# A nanobody against a Bacteroides cellulosilyticus alpha/beta hydrolase

The starting design is a 112-residue nanobody (VHH) set against a loop and neighbouring helices of an alpha/beta hydrolase from Bacteroides cellulosilyticus. All structures and binding effects here are computational predictions, not experimental measurements.

Target sequence, possibly one domain of the protein: KKTLSDAEQAIRMIRQHAKEWGINPNQVGVMGASAGGHLAASLSTLYSSDETRPDFQILLYPVISMVPGITHGGSRKNLLGDNPTKELEDAYSLERRVSPRSPQAFIVLSADDGAVPPMNSIGYFLALNQQKVPVSMHIYPIGGHGWGFRDNFTYKRQWTEELEKWLRDGVKFEKK

Starting design: EVQLVESGGGLVQAGGSLRLSCVASGIDVAITMLAWYRQPPGNERDWVATILLGFTNYADSVKGRFTVSRDNAKNTLYLQMNSLEPEDTATYYCWDYFNDIWGQGTLVTVSS

Backbone model:
Amino acid sequence: KKTLSDAEQAIRMIRQHAKEWGINPNQVGVMGASAGGHLAASLSTLYSSDETRPDFQILLYPVISMVPGITHGGSRKNLLGDNPTKELEDAYSLERRVSPRSPQAFIVLSADDGAVPPMNSIGYFLALNQQKVPVSMHIYPIGGHGWGFRDNFTYKRQWTEELEKWLRDGVKFEKK
Amino acid sequence: EVQLVESGGGLVQAGGSLRLSCVASGIDVAITMLAWYRQPPGNERDWVATILLGFTNYADSVKGRFTVSRDNAKNTLYLQMNSLEPEDTATYYCWDYFNDIWGQGTLVTVSS
């Protein structure tokens, strides 16, 4: 929980210093990839206050679930240890923690991801959509895992252009 | 109300095959994350296979021998079990992940 607590404090500091830093405090998002995607989604589902709630989340081939058969085994072991209880698995399976107030999401992944099963992203999408949270998801046919912003990823242009468009036109911010 | 009813279990000799069925009501199997688990006698439930849309995943112990599939018209999930071994003896359950609903189970006994 220290890593989540540190990340929440970072959001709090950004918002507290928003005027000084020329930042819109109502447009603070989080972005994470793979295991970092679990942290980003944790900030978006397990936030402790409105001040630490991100306004949007951007997830690249994220780990979301801690359930056997869906999860990334290494991430599960690192977060929950060996032989976690069902209660602990459920608490950190973020598709089970979505609420109507969860931040709108942009998700990208490859269908052939052999490290983090695509079911992580698809399950999170279904949970967000069921709660009427705006969510955009793009699944590319190949690329495996971990491509991020690398130039050799076949669909780099496509996903980064979709993200730019989403940030400009797709994401909706409440006026305050 | 979501209900899951398994059938197709029975006694089979090692090397044989069985197909289990899980008939669902209250959900649409075509778009639901569903799984097969099994509970060997005196043991905890072990994950067997998961299906969501066109994606499937299998436990290492059954990969290549078991296949999960669906018949959307019958709202039914299947588990085709080939090359059965005595270690596959268990009560087999289907599970609706998001609703956390289990079926009653169907017993598979594999004799040597």
């Amino acid at each position: 929980k220290k890593t989540l607590s540190d990340a929440e404090q970072a959001i709090r500091m950004i918002r507290q210093h928003a005027k000084e830093w020329g930042i819109n405090p109502n447009q603070v998002g989080v972005m994470g990839a793979s295991a970092g995607g679990h942290l980003a989604a944790s900030l978006s589902t397990l936030y402790s206050s409105d001040e630490t709630r991100p306004d949007f989340q951007i997830l690249l081939y994220p780990v979301i679930s801690m359930v056997p058969g869906i999860t990334h085994g290494g991430s599960r072991k690192n977060l929950l240890g060996d032989n976690p209880t069902k209660e602990l698995e459920d608490a950190y399976s973020l598709e089970r923690r979505v609420s109507p107030r969860s931040p709108q999401a942009f998700i990208v992944l490859s269908a052939d991801d052999g490290a983090v099963p695509p079911m992580n992203s698809i399950g999170y999408f279904l949970a967000l959509n069921q709660q009427k949270v705006p969510v955009s998801m793009h699944i590319y046919p190949i690329g495996g895992h971990g491509w991020g912003f690398r130039d050799n990823f076949t669909y780099k242009r496509q996903w980064t252009e979709e993200l730019e468009k989403w940030l400009r036109d797709g994401v909706k911010f409440e006026k305050k | 109300e979501v209900q899951l009813v398994e059938s197709g279990g029975g006694l089979v000799q090692a090397g044989g095959s069985l197909r289990l069925s899980c008939v669902a009501s209250g959900i649409d199997v075509a778009i639901t994350m569903l799984a097969w688990y099994r509970q060997p006698p005196g043991n905890e439930r072990d994950w067997v296979a998961t299906i969501l849309l066109g994606f499937t995943n299998y436990a290492d112990s059954v990969k290549g021998r078991f296949t999960v599939s669906r018949d959307n018209a019958k709202n039914t999930l299947y588990l085709q079990m080939n090359s059965l071994e005595p270690e596959d003896t268990a009560t087999y359950y289907c599970w609706d992940y998001f609703n956390d609903i289990w079926g009653q189970g169907t017993l598979v006994t594999v004799s040597s």

Residues are numbered sequentially along each chain, without an antibody numbering scheme.

The binder's CDR2 covers a hydrophobic patch: Thr50 rests on target Met119, Leu52 on Met119, Ile122 and Leu126, and Phe55 on Ala111, Pro118, Met119 and Ile122. The target loop from Val67 to Ile70 meets binder Met33, Trp47 and Trp95, and its Gly69 backbone forms a hydrogen bond with binder Asn57. In CDR3, Tyr97 lies against target Val67 and Ile70 and hydrogen bonds to Glu95 and Arg96, while Phe98 touches target Glu95 and Gly123.

Each step mutates the running best, initially this design, and is compared with it.

## Step 1: F55Y

F55Y, in CDR2, makes a far poorer predicted binder and is dropped. Phe55 sits among target Ala111, Pro118, Met119 and Ile122, whereas the tyrosine variant has no reliable pose. The added hydroxyl may be hard to accommodate among these nonpolar side chains.

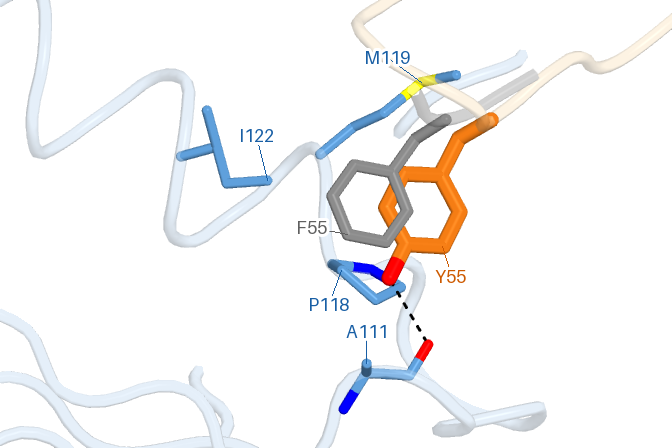
F55Y beside target Ala111, Pro118, Met119 and Ile122, with the old side chain gray, the new one orange and target residues blue. Dashes in these pictures mark polar contacts in a single prediction; the description keeps to bonds found in a majority of the models.

## Step 2: I51L and L52Q

Together, I51L and L52Q are far inferior by the score, and neither is kept. Binder Ile51 only grazes target Met119, but Leu52 lies across Met119, Ile122 and Leu126. The variant cannot be placed with confidence. A polar amide on that hydrophobic patch is the likelier cause, though the mutations are not separated.

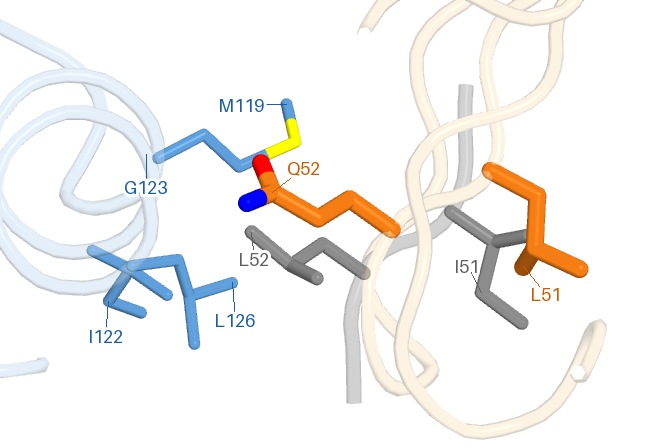
L52Q and I51L with target Met119, Ile122, Gly123 and Leu126.

## Step 3: L53I and F55L

The CDR2 pair L53I and F55L gives a much poorer predicted binder and is discarded. Leu53 has just a glancing contact with target Ile122, while Phe55 supplies a broad ring to the patch around Pro118. No dependable pose remains. Branching near the backbone at 53, a smaller side chain at 55, or their combination could be responsible.

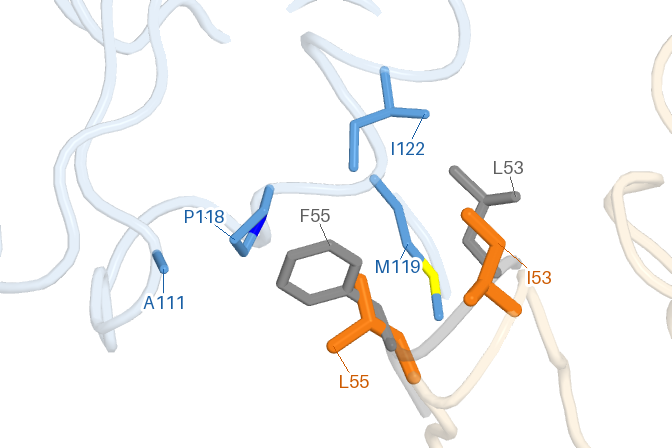
F55L and L53I near target Ala111, Pro118, Met119 and Ile122.

## Step 4: I31V

I31V, in CDR1, leaves the score about level, so the running best stands. Isoleucine and valine both merely brush target Leu126. At the rim of the interface, one methyl group seems to matter little.

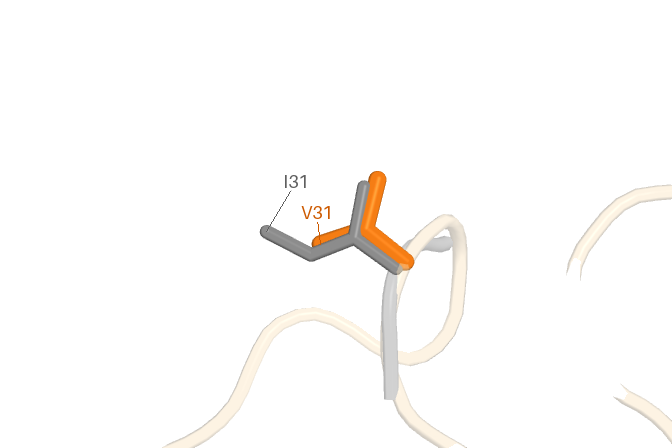
I31V, with no target residue close enough to be drawn.

## Step 5: N57D

With N57D the design is far inferior by the score, and Asn57 stays. The asparagine hydrogen bonds to the backbone of target Gly69; the aspartate variant has no trustworthy pose. Aspartate is similar in shape but carries a charge and lacks the amide's hydrogen bond donor, which suggests that this site needs the neutral amide.

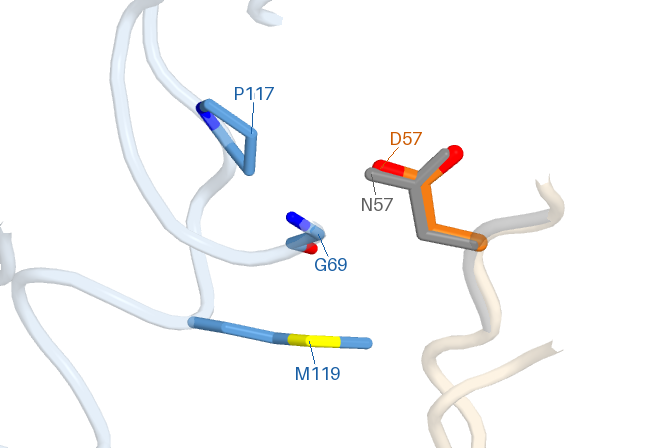
N57D laid onto the earlier design's pose, with target Gly69, Pro117 and Met119.

## Step 6: Y97Q

Y97Q, in CDR3, is neither a clearly better nor a clearly poorer predicted binder, and is not adopted. Glutamine keeps the contact with target Val67 and the hydrogen bond to Glu95, but gives up tyrosine's contacts with Ile70 and Arg96.

Elsewhere, binder Thr50 shifts from target Met119 to Ile70, and Phe55 leaves target Ala111. Binder Asp100 settles against target Arg96, though also near the like-charged Asp90. Gains and losses may cancel, and the aromatic ring at 97 appears dispensable.

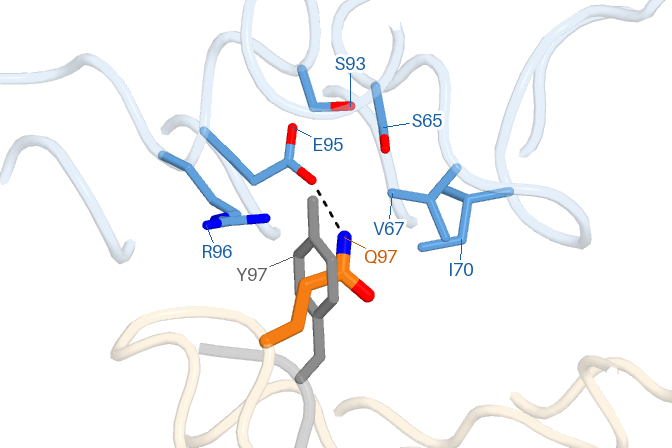
Y97Q among target Val67, Ile70, Glu95 and Arg96.

## Step 7: I31N, T56S and N99S

Combining I31N, T56S and N99S yields a far poorer predicted binder, and none is carried forward. Binder Ile31 lightly touches target Leu126, Thr56 lightly touches target Met119, and Asn99 has no consistent partner. Such marginal contacts do not explain why a confident pose disappears.

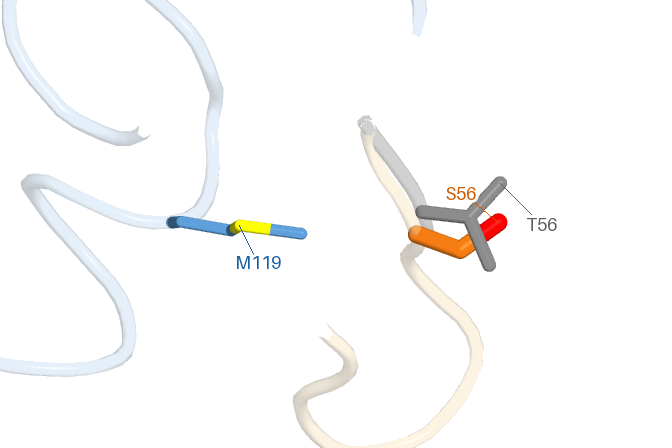
T56S next to target Met119.

## Step 8: L52Y

L52Y scores as far inferior, so the starting design remains the running best. Leucine's contacts with target Met119, Ile122 and Leu126 give way to an uncertain pose. Here position 52 changes alone, and the result suggests a snug hydrophobic site unsuited to a large ring with a polar tip.

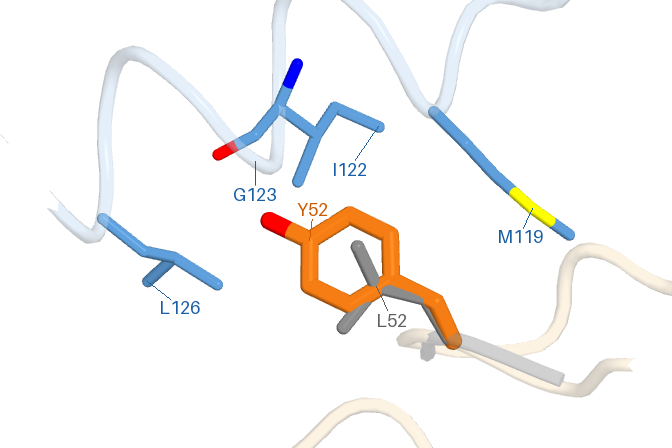
L52Y laid onto the earlier design's pose, with target Met119, Ile122, Gly123 and Leu126.

## Step 9: T50I and Y97N

T50I with Y97N produces a better predicted binder, which becomes the running best. Where Thr50 touched target Met119, Ile50 lies against target Ile70, a good match of nonpolar side chains. Asn97 gives up tyrosine's contacts with target Val67 and Ile70, but keeps a hydrogen bond to Glu95 and both packing and a backbone hydrogen bond with Arg96.

Binder Tyr37 also reaches target Lys86, Asp100 moves against target Arg96 and near Asp90, and Phe55 leaves target Ala111. Plausibly, isoleucine takes over covering Ile70 while asparagine handles the polar contacts, but neither mutation is tested alone.

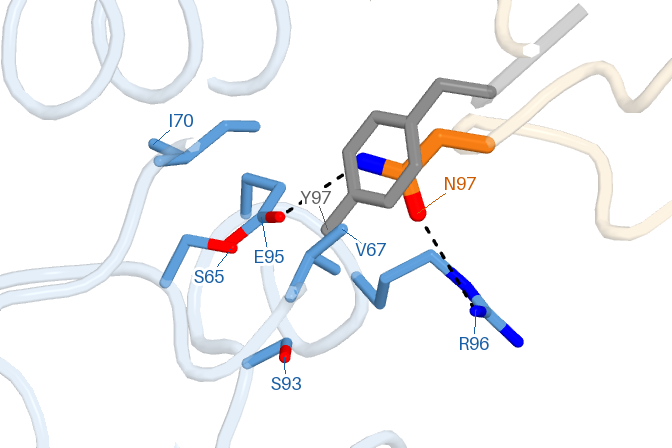
Y97N with target Val67, Ile70, Glu95 and Arg96.

## Step 10: I31M

I31M is essentially tied with the running best by the score and is set aside. Like isoleucine, methionine only skims target Leu126, so its extra length finds no new partner in this design.

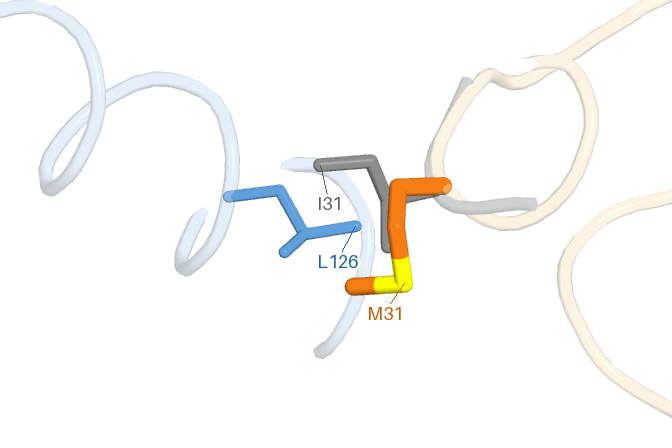
I31M near target Leu126.

## Step 11: M33I

M33I, in CDR1, is superior by the score and joins the running best. Both side chains rest on target Ile70. Binder Leu53 now packs against target Ile122, while Tyr37 loses target Lys86. The stiffer, branched isoleucine may seat the binder more neatly than flexible methionine, although its unchanged partner leaves the reason open.

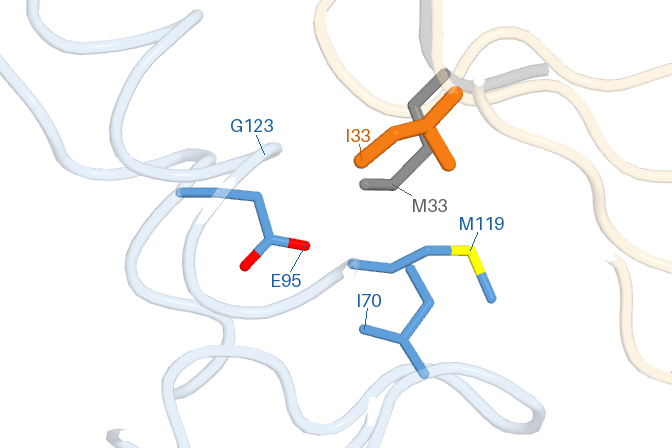
M33I with target Ile70, Glu95, Met119 and Gly123.

## Step 12: A30S, I31M and F55L

A30S, I31M and F55L together make a better predicted binder, and all three enter the running best. Binder position 30 has no lasting target contact before or after. Met31 forms a backbone hydrogen bond with target Gln130, where Ile31 only brushed Leu126. Leu55 keeps target Pro118 and Met119 but lets go of Ile122, and binder Leu53 also loosens from Ile122.

The new bond may reflect a small shift of CDR1, but no single mutation can be credited. I31M alone made little difference in step 10, and F55L was part of a much poorer variant in step 3, so the surrounding sequence appears to matter.

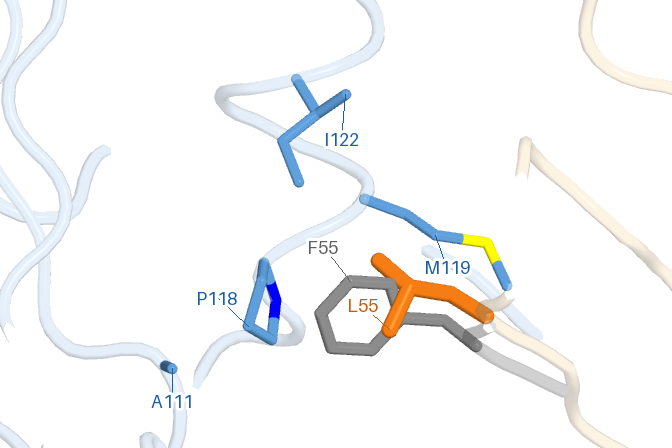
F55L beside target Ala111, Pro118, Met119 and Ile122.

## Step 13: I51V, L52I and W95M

The set I51V, L52I and W95M is far inferior by the score and is not retained. In the running best, Ile51 grazes target Met119, Leu52 covers Met119, Ile122 and Leu126, and binder Trp95 spans target Val67 and Lys86. The variant has no convincing pose. All three replacements are hydrophobic, so shape probably matters too, whether the branching at 52 or the broad ring at 95.

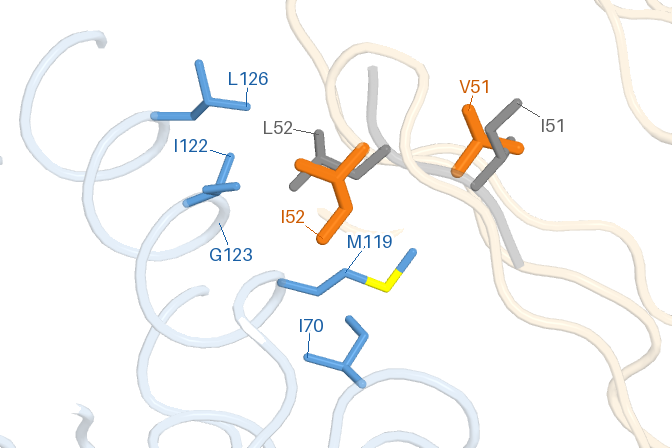
L52I and I51V with target Ile70, Met119, Ile122 and Leu126.

## Step 14: L53S, N57Q and W95V

A much poorer predicted binder results from L53S, N57Q and W95V, leaving the running best unchanged. Binder Leu53 is marginal at target Ile122, Asn57 touches and hydrogen bonds to target Gly69, and Trp95 covers target Val67 and Lys86. Again the pose is unresolved. Glutamine may be too long for the backbone bond and valine too small to replace tryptophan, but their effects cannot be told apart.

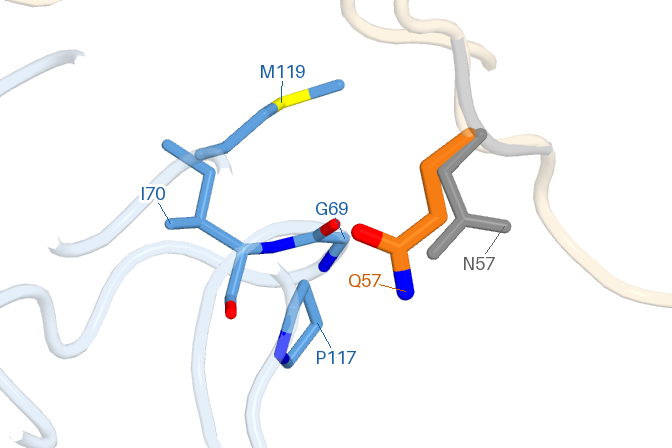
N57Q laid onto the earlier design's pose, with target Gly69, Ile70, Pro117 and Met119.

## Step 15: L55F, N97Y and F98Y

With L55F, N97Y and F98Y, the design is far inferior by the score, and none is kept. Phe55 regains target Ile122, and Tyr97 regains target Val67 while keeping its hydrogen bonds to Glu95 and Arg96. Tyr98 hydrogen bonds to the backbone of target Gly123, in place of phenylalanine's packing on Glu95, Leu126, Ala127 and Gln130.

Binder Met31 also loses its bond to target Gln130, and Asp100 loses its packing and salt bridge with target Arg96. These losses may outweigh the new contacts, though no one mutation can be blamed.

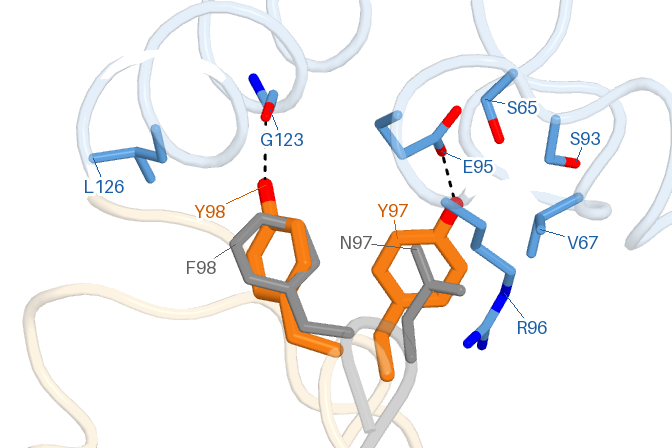
F98Y and N97Y with target Val67, Glu95, Arg96, Gly123 and Leu126.

## The final design

The overall best comes from step 12 and carries A30S, I31M, M33I, T50I, F55L and Y97N. It is a far better predicted binder than the start, with a confidently modelled interface.

Final sequence: EVQLVESGGGLVQAGGSLRLSCVASGIDVSMTILAWYRQPPGNERDWVAIILLGLTNYADSVKGRFTVSRDNAKNTLYLQMNSLEPEDTATYYCWDNFNDIWGQGTLVTVSS

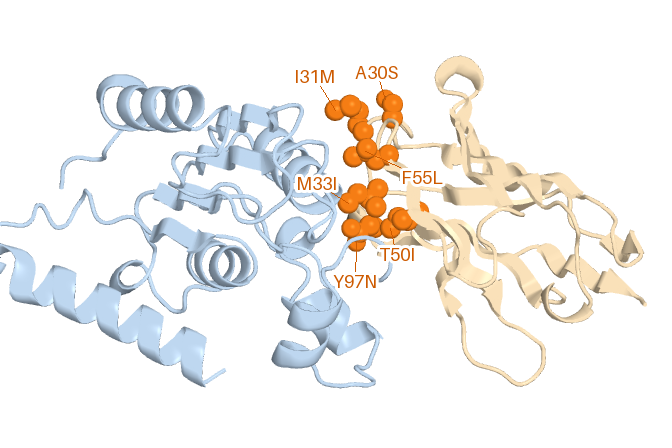
The whole final complex, with the target pale blue, the binder pale orange and side chains that differ from the start as orange spheres.

## What this target wants

The predictions favor aliphatic side chains over the target's hydrophobic surface: binder Ile33 on Ile70, Ile50 bridging Gly69, Ile70 and Met119, Leu52 across Met119, Ile122 and Leu126, and Leu55, in the final context, on Pro118 and Met119. Aromatics complete the cover, with binder Trp47 on target Pro68 and Gly69, Trp95 on Val67 and Lys86, and Phe98 on Glu95, Leu126, Ala127 and Gln130.

At polar sites they favor short amides: binder Asn57 for the target's Gly69 backbone, and Asn97, paired with Ile50, for Glu95 and Arg96. Binder Asp100 adds a salt bridge to target Arg96 despite nearby Asp90, and Met31 a backbone hydrogen bond to target Gln130.

The clearest things they disfavor in the binder are tyrosine at 52 or 55 and aspartate at 57. Other replacements of Leu52, Asn57, Trp95 or Phe98 also accompany large predicted losses, but only in combinations, so that evidence is weaker.